The target is a DUF3805 domain-containing protein from Bacteroidota, of which this sequence may be a single domain: MKYLLITFFLLLRIGDGTKDYTSVTGLYQIQIPDTWFVEVTGKWGEQYLKKGEYKGDFDIDIRSFLKEADAKASYYELLPTFKNATLTRLNEVEVIICSGIFEEEQEYNWVFYFGKYEIWCQYKFDPKTLDEAELAEVTKSMESMTFFNIE
The binder is a 65-residue minibinder, two helices joined by a loop, and the first working design reads: MKEVEELEKALEKFEKGFDELFEELNKGDYNPEVRRLELYIFLLYRRIKRKFRKMIRELEKEEEK

Predicted starting complex, target first:
């Protein structure tokens, strides 16, 4: 009895440490660490925060087109600014992955295209204070992205 | 508290103005020059929003002292 109860409590405390968040628009769902919280930033945006001192900033903004978004056209428009831009797919959704240093901060971008929407996800940090665990958490969250038809 | 509330309100107005601008720019037929302008404005908009949020957080820290 005692051993089973102790084992049961230990099993209940062993989780993957993530939770689901559905965007304010309902357009996407993302898995984020349990310790993060979300601040809605206007009609279209979320800023992802963690308690205490964080090393980087993670946010997602959305813009819409009048009709179906064109990821290939957007890729060519991004190339002058982000020479390393790569158009690919994550979970069968087109995404442009690009990065660069602007104003002494490193920016990592995942720009998803779903329906008429462009979902711009950015993780930005001072390269001198790179937190590889935090970057890995963000990267894993990007790989968890799922999208829903809200029209 | 009052300064934070004023900055938050200003940020909300800025976001609303941005949404209205993009709605107007998107009304026309496809134009690559307009699309490049939209991208430039959007990237600048995100950087400005980040600076606003950073300033608000700094002020909130000062209030805790």
């Amino acid at each position: 009895m005692k051993y089973l109860l102790i084992t049961f409590f230990l099993l209940l405390r062993i989780g993957d440490g993530t939770k689901d968040y559905t965007s304010v628009t309902g357009l996407y769902q993302i898995q984020i660490p349990d310790t993060w919280f979300v601040e809605v930033t206007g009609k279209w945006g979320e800023q992802y925060l963690k308690k205490g001192e964080y090393k980087g900033d993670f946010d997602i903004d959305i813009r819409s087109f009048l009709k179906e978004a064109d990821a290939k056209a957007s890729y060519y428009e991004l190339l002058p600014t982000f020479k390393n831009a790569t158009l690919t797919r994550l979970n069968e959704v087109e995404v442009i992955i690009c990065s660069g240093i602007f104003e002494e901060e490193q920016e990592y971008n995942w720009v998803f295209y779903f329906g008429k929407y462009e979902i711009w996800c950015q993780y930005k940090f001072d390269p001198k204070t790179l937190d590889e665990a935090e970057l890995a958490e963000v990267t894993k969250s990007m790989e968890s992205m799922t999208f829903f038809n809200i029209e | 508290m009052k300064e934070v509330e004023e900055l938050e309100k200003a940020l909300e107005k800025f976001e609303k103005g941005f949404d209205e601008l993009f709605e107007e720019l998107n009304k026309g037929d496809y134009n690559p020059e307009v699309r490049r302008l939209e991208l430039y404005i959007f990237l600048l908009y995100r950087r400005i929003k980040r600076k606003f949020r950073k300033m608000i957080r700094e002020l909130e820290k000062e209030e805790e002292k």

The structures and rankings discussed here are all computed; no binding experiment stands behind them. The site is mostly strand surface, with the target's W120 exposed among acidic residues (D57, D59, D61, E105, E107) and a few basic ones (R63, K124). A target helix contributes S74, E77 and L78, and a loop contributes F65 and L66. Helix 2 of the binder covers most of this. Its L39, F42 and L43 lie on W120, R35 pairs with E77, and R46, K49 and R50 face the aspartates. From helix 1, F22 and N26 reach R63, S64 and L66.

The first variant carries N26K + R46M. It ranks far higher and becomes the working design. On helix 1, N26 hydrogen-bonds to the backbone of the target's S64 and rests on L66; K26 keeps the L66 contact and bonds to the S64 side chain instead. On helix 2, R46 gives up salt bridges with D59 and D61, yet M46 still packs against D61 and W120 and adds Q122. Methionine's flexible, nonpolar chain probably suits the tryptophan, though the two edits are not separated.

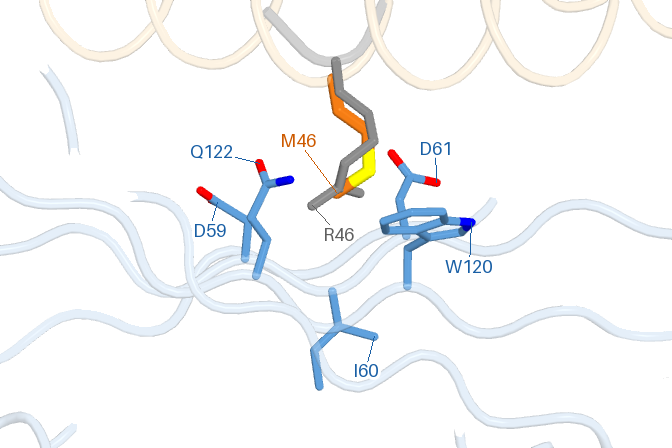
The edit R46M beside the target's D59, I60, D61, W120 and Q122, with the old side chain in gray, the new one in orange and the target in blue. Only one of the repeated predictions is pictured each time, with dashes for its possible hydrogen bonds; only those that persist from model to model count as bonds in the text.

The next variant joins F22Y + R35N. It ranks lower, and the working design stands. Y22 keeps its packing on the target's R63 and adds a hydrogen bond there. R35, which lies against F65 and E77 and forms a salt bridge with E77, becomes an asparagine that only grazes E77. The likelier cost is at 35, since asparagine is shorter and carries no charge to offer the glutamate.

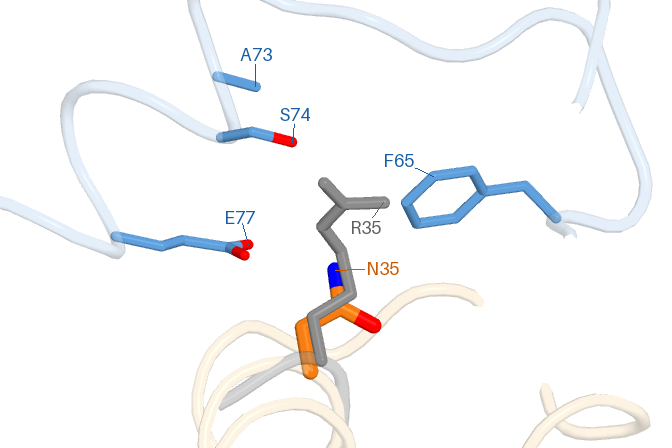
The edit R35N beside the target's F65, A73, S74 and E77.

Y40V + L43N + R47L + R53L, all on helix 2, come out far behind in the prediction and are dropped. Before the change, Y40 has no steady partner, L43 packs on W120, R47 pairs with E107 and lies along F102, and R53 pairs with E39 while touching T41 and Q47. Afterwards the model no longer places the binder with confidence, so the new contacts cannot be read. A polar asparagine facing W120 may contribute, but nothing here isolates it.

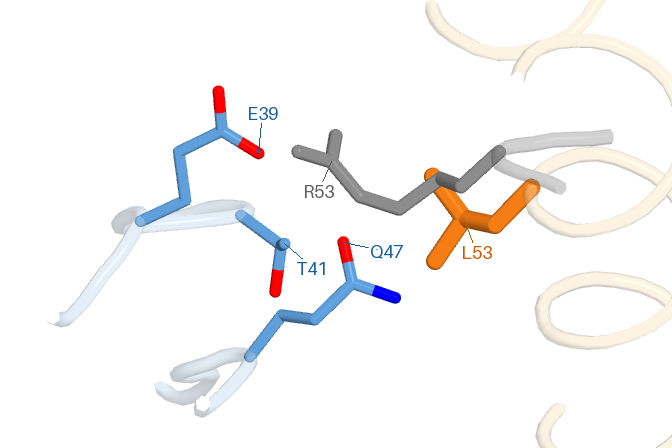
The edit R53L beside the target's E39, T41 and Q47.

K54R is tested alone, near the end of helix 2. Predicted affinity rises, and R54 joins the working design. Lysine and arginine both form salt bridges with the target's D57 and E105, so the gain does not come from a new partner. Arginine's broader charged group, able to form more hydrogen bonds, may simply serve two acids better. Nearby, R50 shifts its pairing from D57 and E105 to D59 and regains a hydrogen bond to Q122.

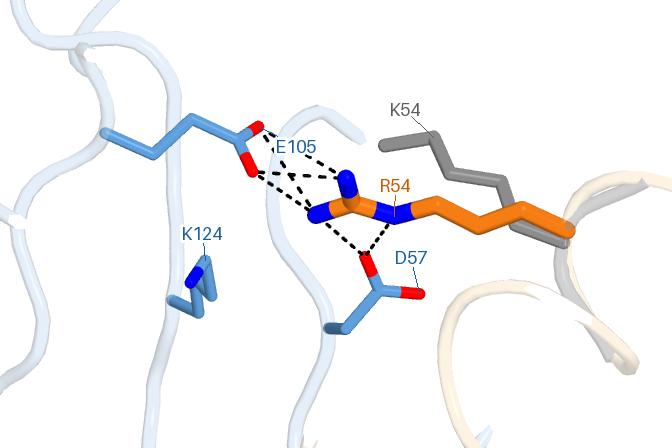
The edit K54R beside the target's D57, E105 and K124.

D19W + R35N + L39F + R57N follow as a set. The variant ranks far lower and is not kept. W19 packs on the target's R63, where D19 had only brushed K43 and W44. F39 stays on L78 and W120 but exchanges E77 for T81. R35 again loses its salt bridge with E77, and R57 loses its contacts with Y54 and D57 altogether. Removing the positive charge opposite E77 is a plausible part of the loss, as before, but four edits share it.

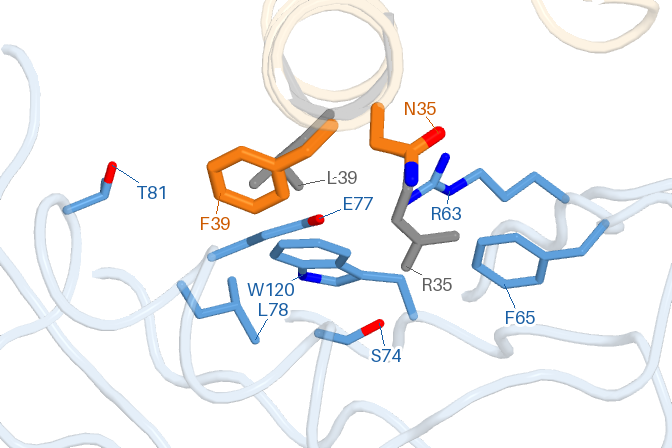
The edits L39F and R35N beside the target's R63, F65, S74, E77, L78, T81 and W120.

With E15Q + E38S + R50K + R57H, the ranking is essentially unchanged, and the working design stays as it is. Q15 bonds to the backbone of T41 rather than G42, and S38 touches R63 as lightly as E38 did. K50 keeps the salt bridge with D59 and the packing on D57 and K124 but loses the bond to Q122. H57 trades Y54 and D57 for a hydrogen bond to E39. Perhaps none of the exchanged contacts is indispensable, though gains and losses could also be cancelling.

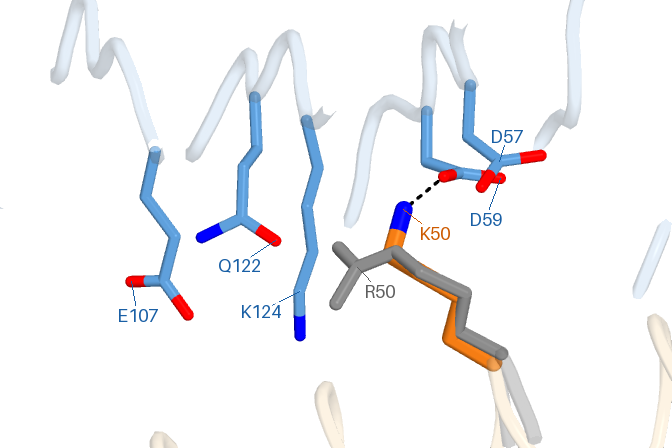
The edit R50K beside the target's D57, D59, E107, Q122 and K124.

E33T + R50L test a neutral side chain at 50. The outcome is again level, and neither edit is carried forward. Position 33 has no steady target contact either way. L50 still packs on D57 and K124 but cannot pair with D59 or bond to Q122. One reading is that removing a positive charge from beside the target's K124 offsets the lost salt bridge.

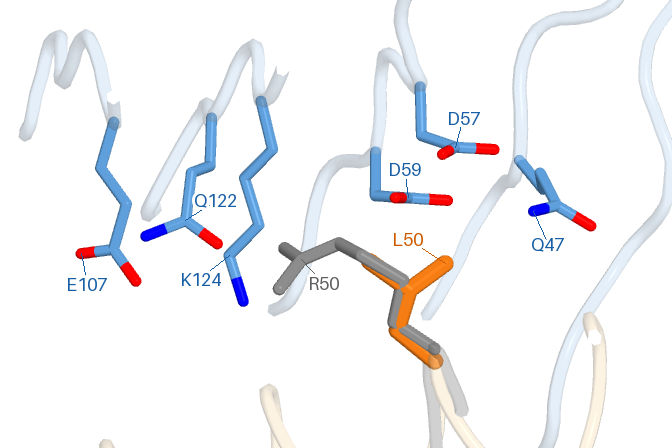
The edit R50L beside the target's Q47, D57, D59, E107, Q122 and K124.

R57H, now on its own, also leaves the prediction about where it was, and R57 is retained. The arginine packs on the target's Y54, bonds to it and pairs with D57; the histidine lies on L49 instead. Because this is a single edit, it suggests that the salt bridge with D57 adds little at this end of the helix.

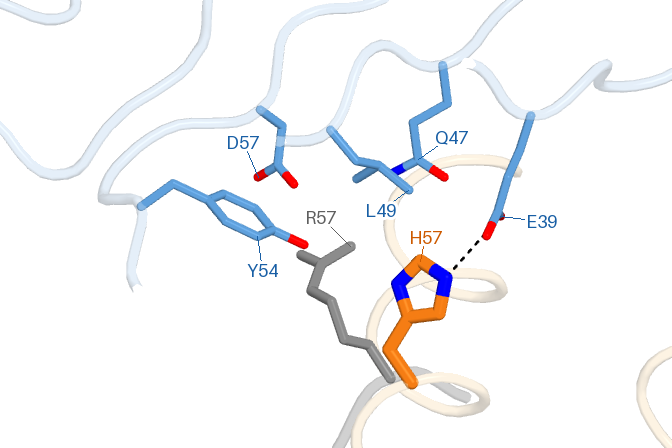
The edit R57H beside the target's E39, Q47, L49, Y54 and D57.

D29F + M46L + K51Y + R54K span the loop and helix 2. This variant ranks lower and is set aside. D29 had packed on F65 and L66 and bonded to the L66 backbone; F29 finds no steady contact. L46 holds the same D61 and W120 surface as M46. Y51 loses the salt bridge with E103, and K54 keeps E105 but not D57. Weaker charge pairing with the target's acids is a reasonable explanation, shared among several edits.

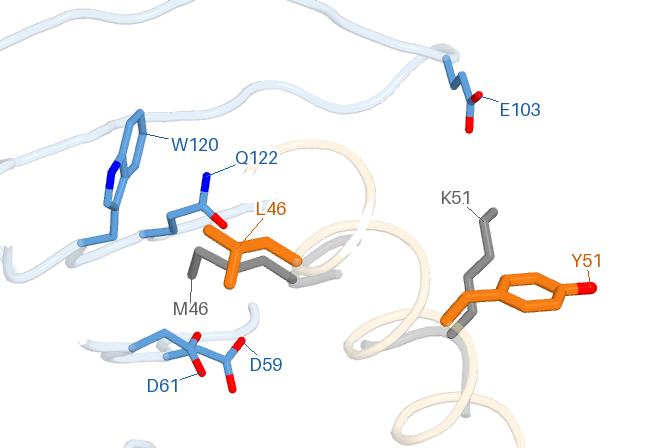
The edits M46L and K51Y beside the target's D59, D61, E103, W120 and Q122.

K27I + M46L give a large predicted loss, so the working design keeps K27 and M46. The contacts say little about why. K27 only grazes the target's L66, I27 does not settle on anything, and L46 packs on D61 and W120 just as M46 does. K49 loses its packing on T41, which seems too small a change to account for the drop.

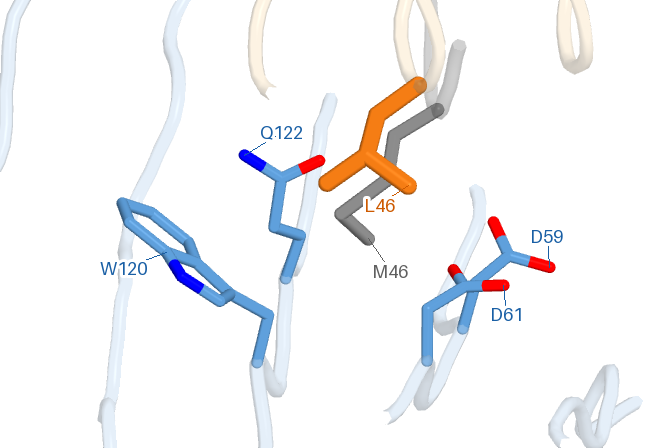
The edit M46L beside the target's D59, D61, W120 and Q122.

E38S + R47K make no real difference to the ranking and are not adopted. S38 brushes R63 much as E38 does. R47 packs on F102 and pairs with E107, while K47 pairs with E103. A positive charge at 47 still finds an acid nearby, which may be why the exchange costs nothing visible.

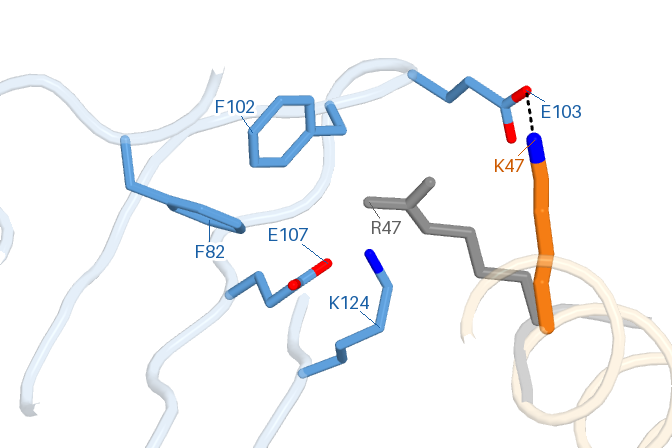
The edit R47K beside the target's F82, F102, E103, E107 and K124.

K26Y + R50K come out far behind, and the working design is unchanged. Y26 leaves S64 and L66 to bond to R63 and pack on R63 and F65. Around it, D29 loses its bond to the L66 backbone and F42 its contact with I62. K50 keeps every favorable contact of R50, and the same edit sat in a level variant earlier, so suspicion falls on Y26, whose bulky ring may crowd this corner.

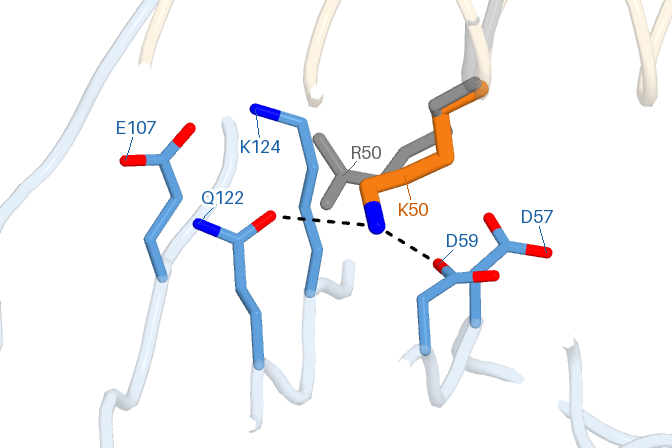
The edit R50K beside the target's D57, D59, E107, Q122 and K124.

E15M + K27R + R35N + L39P bring a predicted loss, and all four are discarded. M15 only skims T41, where E15 had held G42. R27 grazes L66 as K27 did, and N35 once more loses the salt bridge with E77. P39 touches R63, E77, L78 and W120 only lightly, whereas L39 packs firmly on the last three. Proline tends to disturb a helix, so it may well contribute, alongside the asparagine.

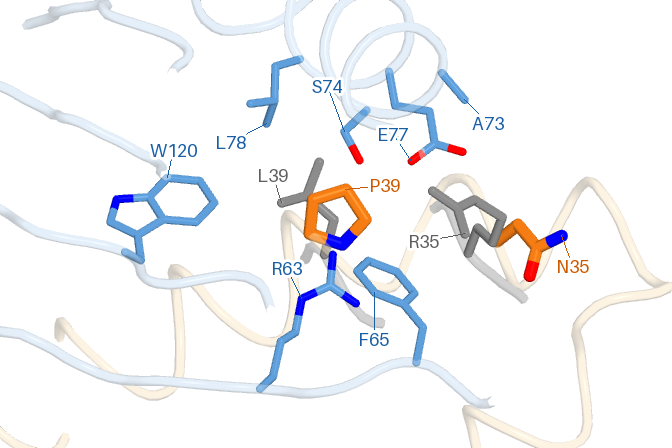
The edits L39P and R35N beside the target's R63, F65, A73, S74, E77, L78 and W120.

R54H is a single edit at the position where arginine replaced lysine. It ranks lower, and R54 stays. H54 packs on D57 and bonds to it but no longer reaches E105, and R50 loses its salt bridge with D59. Histidine is shorter and mostly uncharged at neutral pH, which probably makes it a poor partner for two acids.

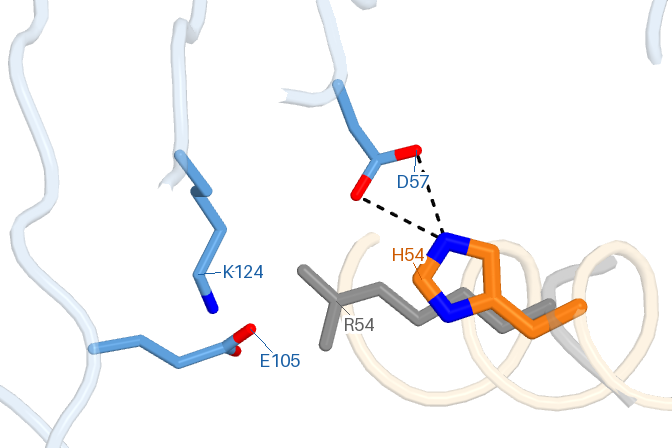
The edit R54H beside the target's D57, E105 and K124.

E15N + R36L + L43M + R53L come out ahead in the prediction and together form the new working design. N15 bonds to the T41 backbone instead of G42. L36 packs on E77, where R36 had no steady contact, and M43 stays on W120. L53 gives up the salt bridge with E39 and the bond to Q47 but keeps its packing on T41 and Q47. Added nonpolar contact may outweigh the lost polar ones, though the gain belongs to the set.

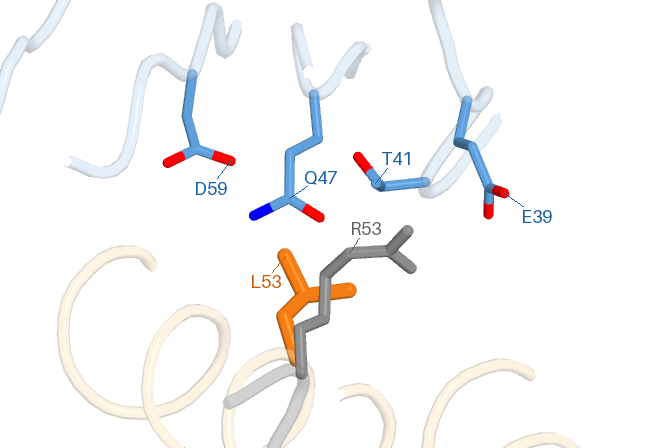
The edit R53L beside the target's E39, T41, Q47 and D59.

L36K + F42V + R47P + R57N rank far lower, and none is retained. The binder shifts on the target. V42 keeps R63 and W120 but loses D61 and I62; K36 and N57 are left with only light touches, and P47 merely grazes K124. A proline within helix 2 is a likely source of the disturbance, although the smaller side chain at 42 could add to it.

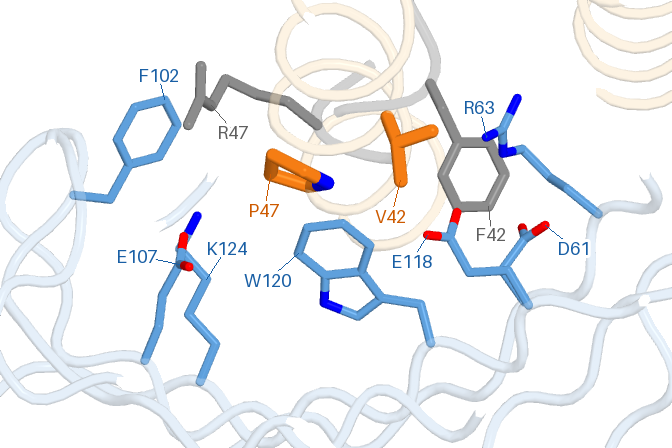
The edits F42V and R47P beside the target's D61, R63, F102, E107, E118, W120 and K124.

The best design overall is therefore the one that gained E15N + R36L + L43M + R53L, on top of N26K, R46M and K54R. It ranks far above the starting design, and its predicted interface is confident: MKEVEELEKALEKFNKGFDELFEELKKGDYNPEVRLLELYIFMLYMRIKRKFLRMIRELEKEEEK

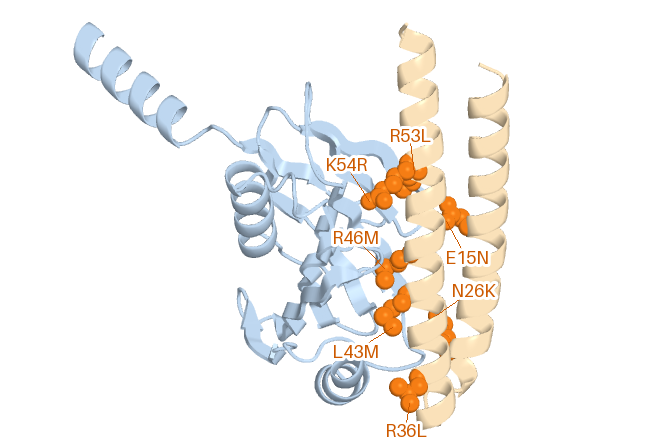
The whole final complex, with the target in pale blue, the binder in pale orange and the side chains that differ from the start as orange spheres.

Taken together, the predictions favor a binder whose second helix lays a nonpolar strip on the target's W120 and surrounds it with positive charge. L39, F42, M43 and M46 form the strip. Leucine at 46 makes the same contacts but appears only in variants that fall, so methionine is the safer choice there. Around the strip, position 54 needs arginine, the clearest lesson because both K54R and R54H were tested alone. R35 should stay to meet E77, since asparagine appears there only in losing sets, and K51 has a partner in E103. Position 50 tolerates lysine or leucine, 57 accepts histidine, and 47 accepts lysine. At 53, leucine's packing on T41 and Q47 appears sufficient. On helix 1, lysine at 26 is favored over tyrosine, with some doubt because each came with another edit. What to avoid, again with that doubt, is proline in helix 2, a polar side chain facing W120, and the loss of D29 beside F65 and L66.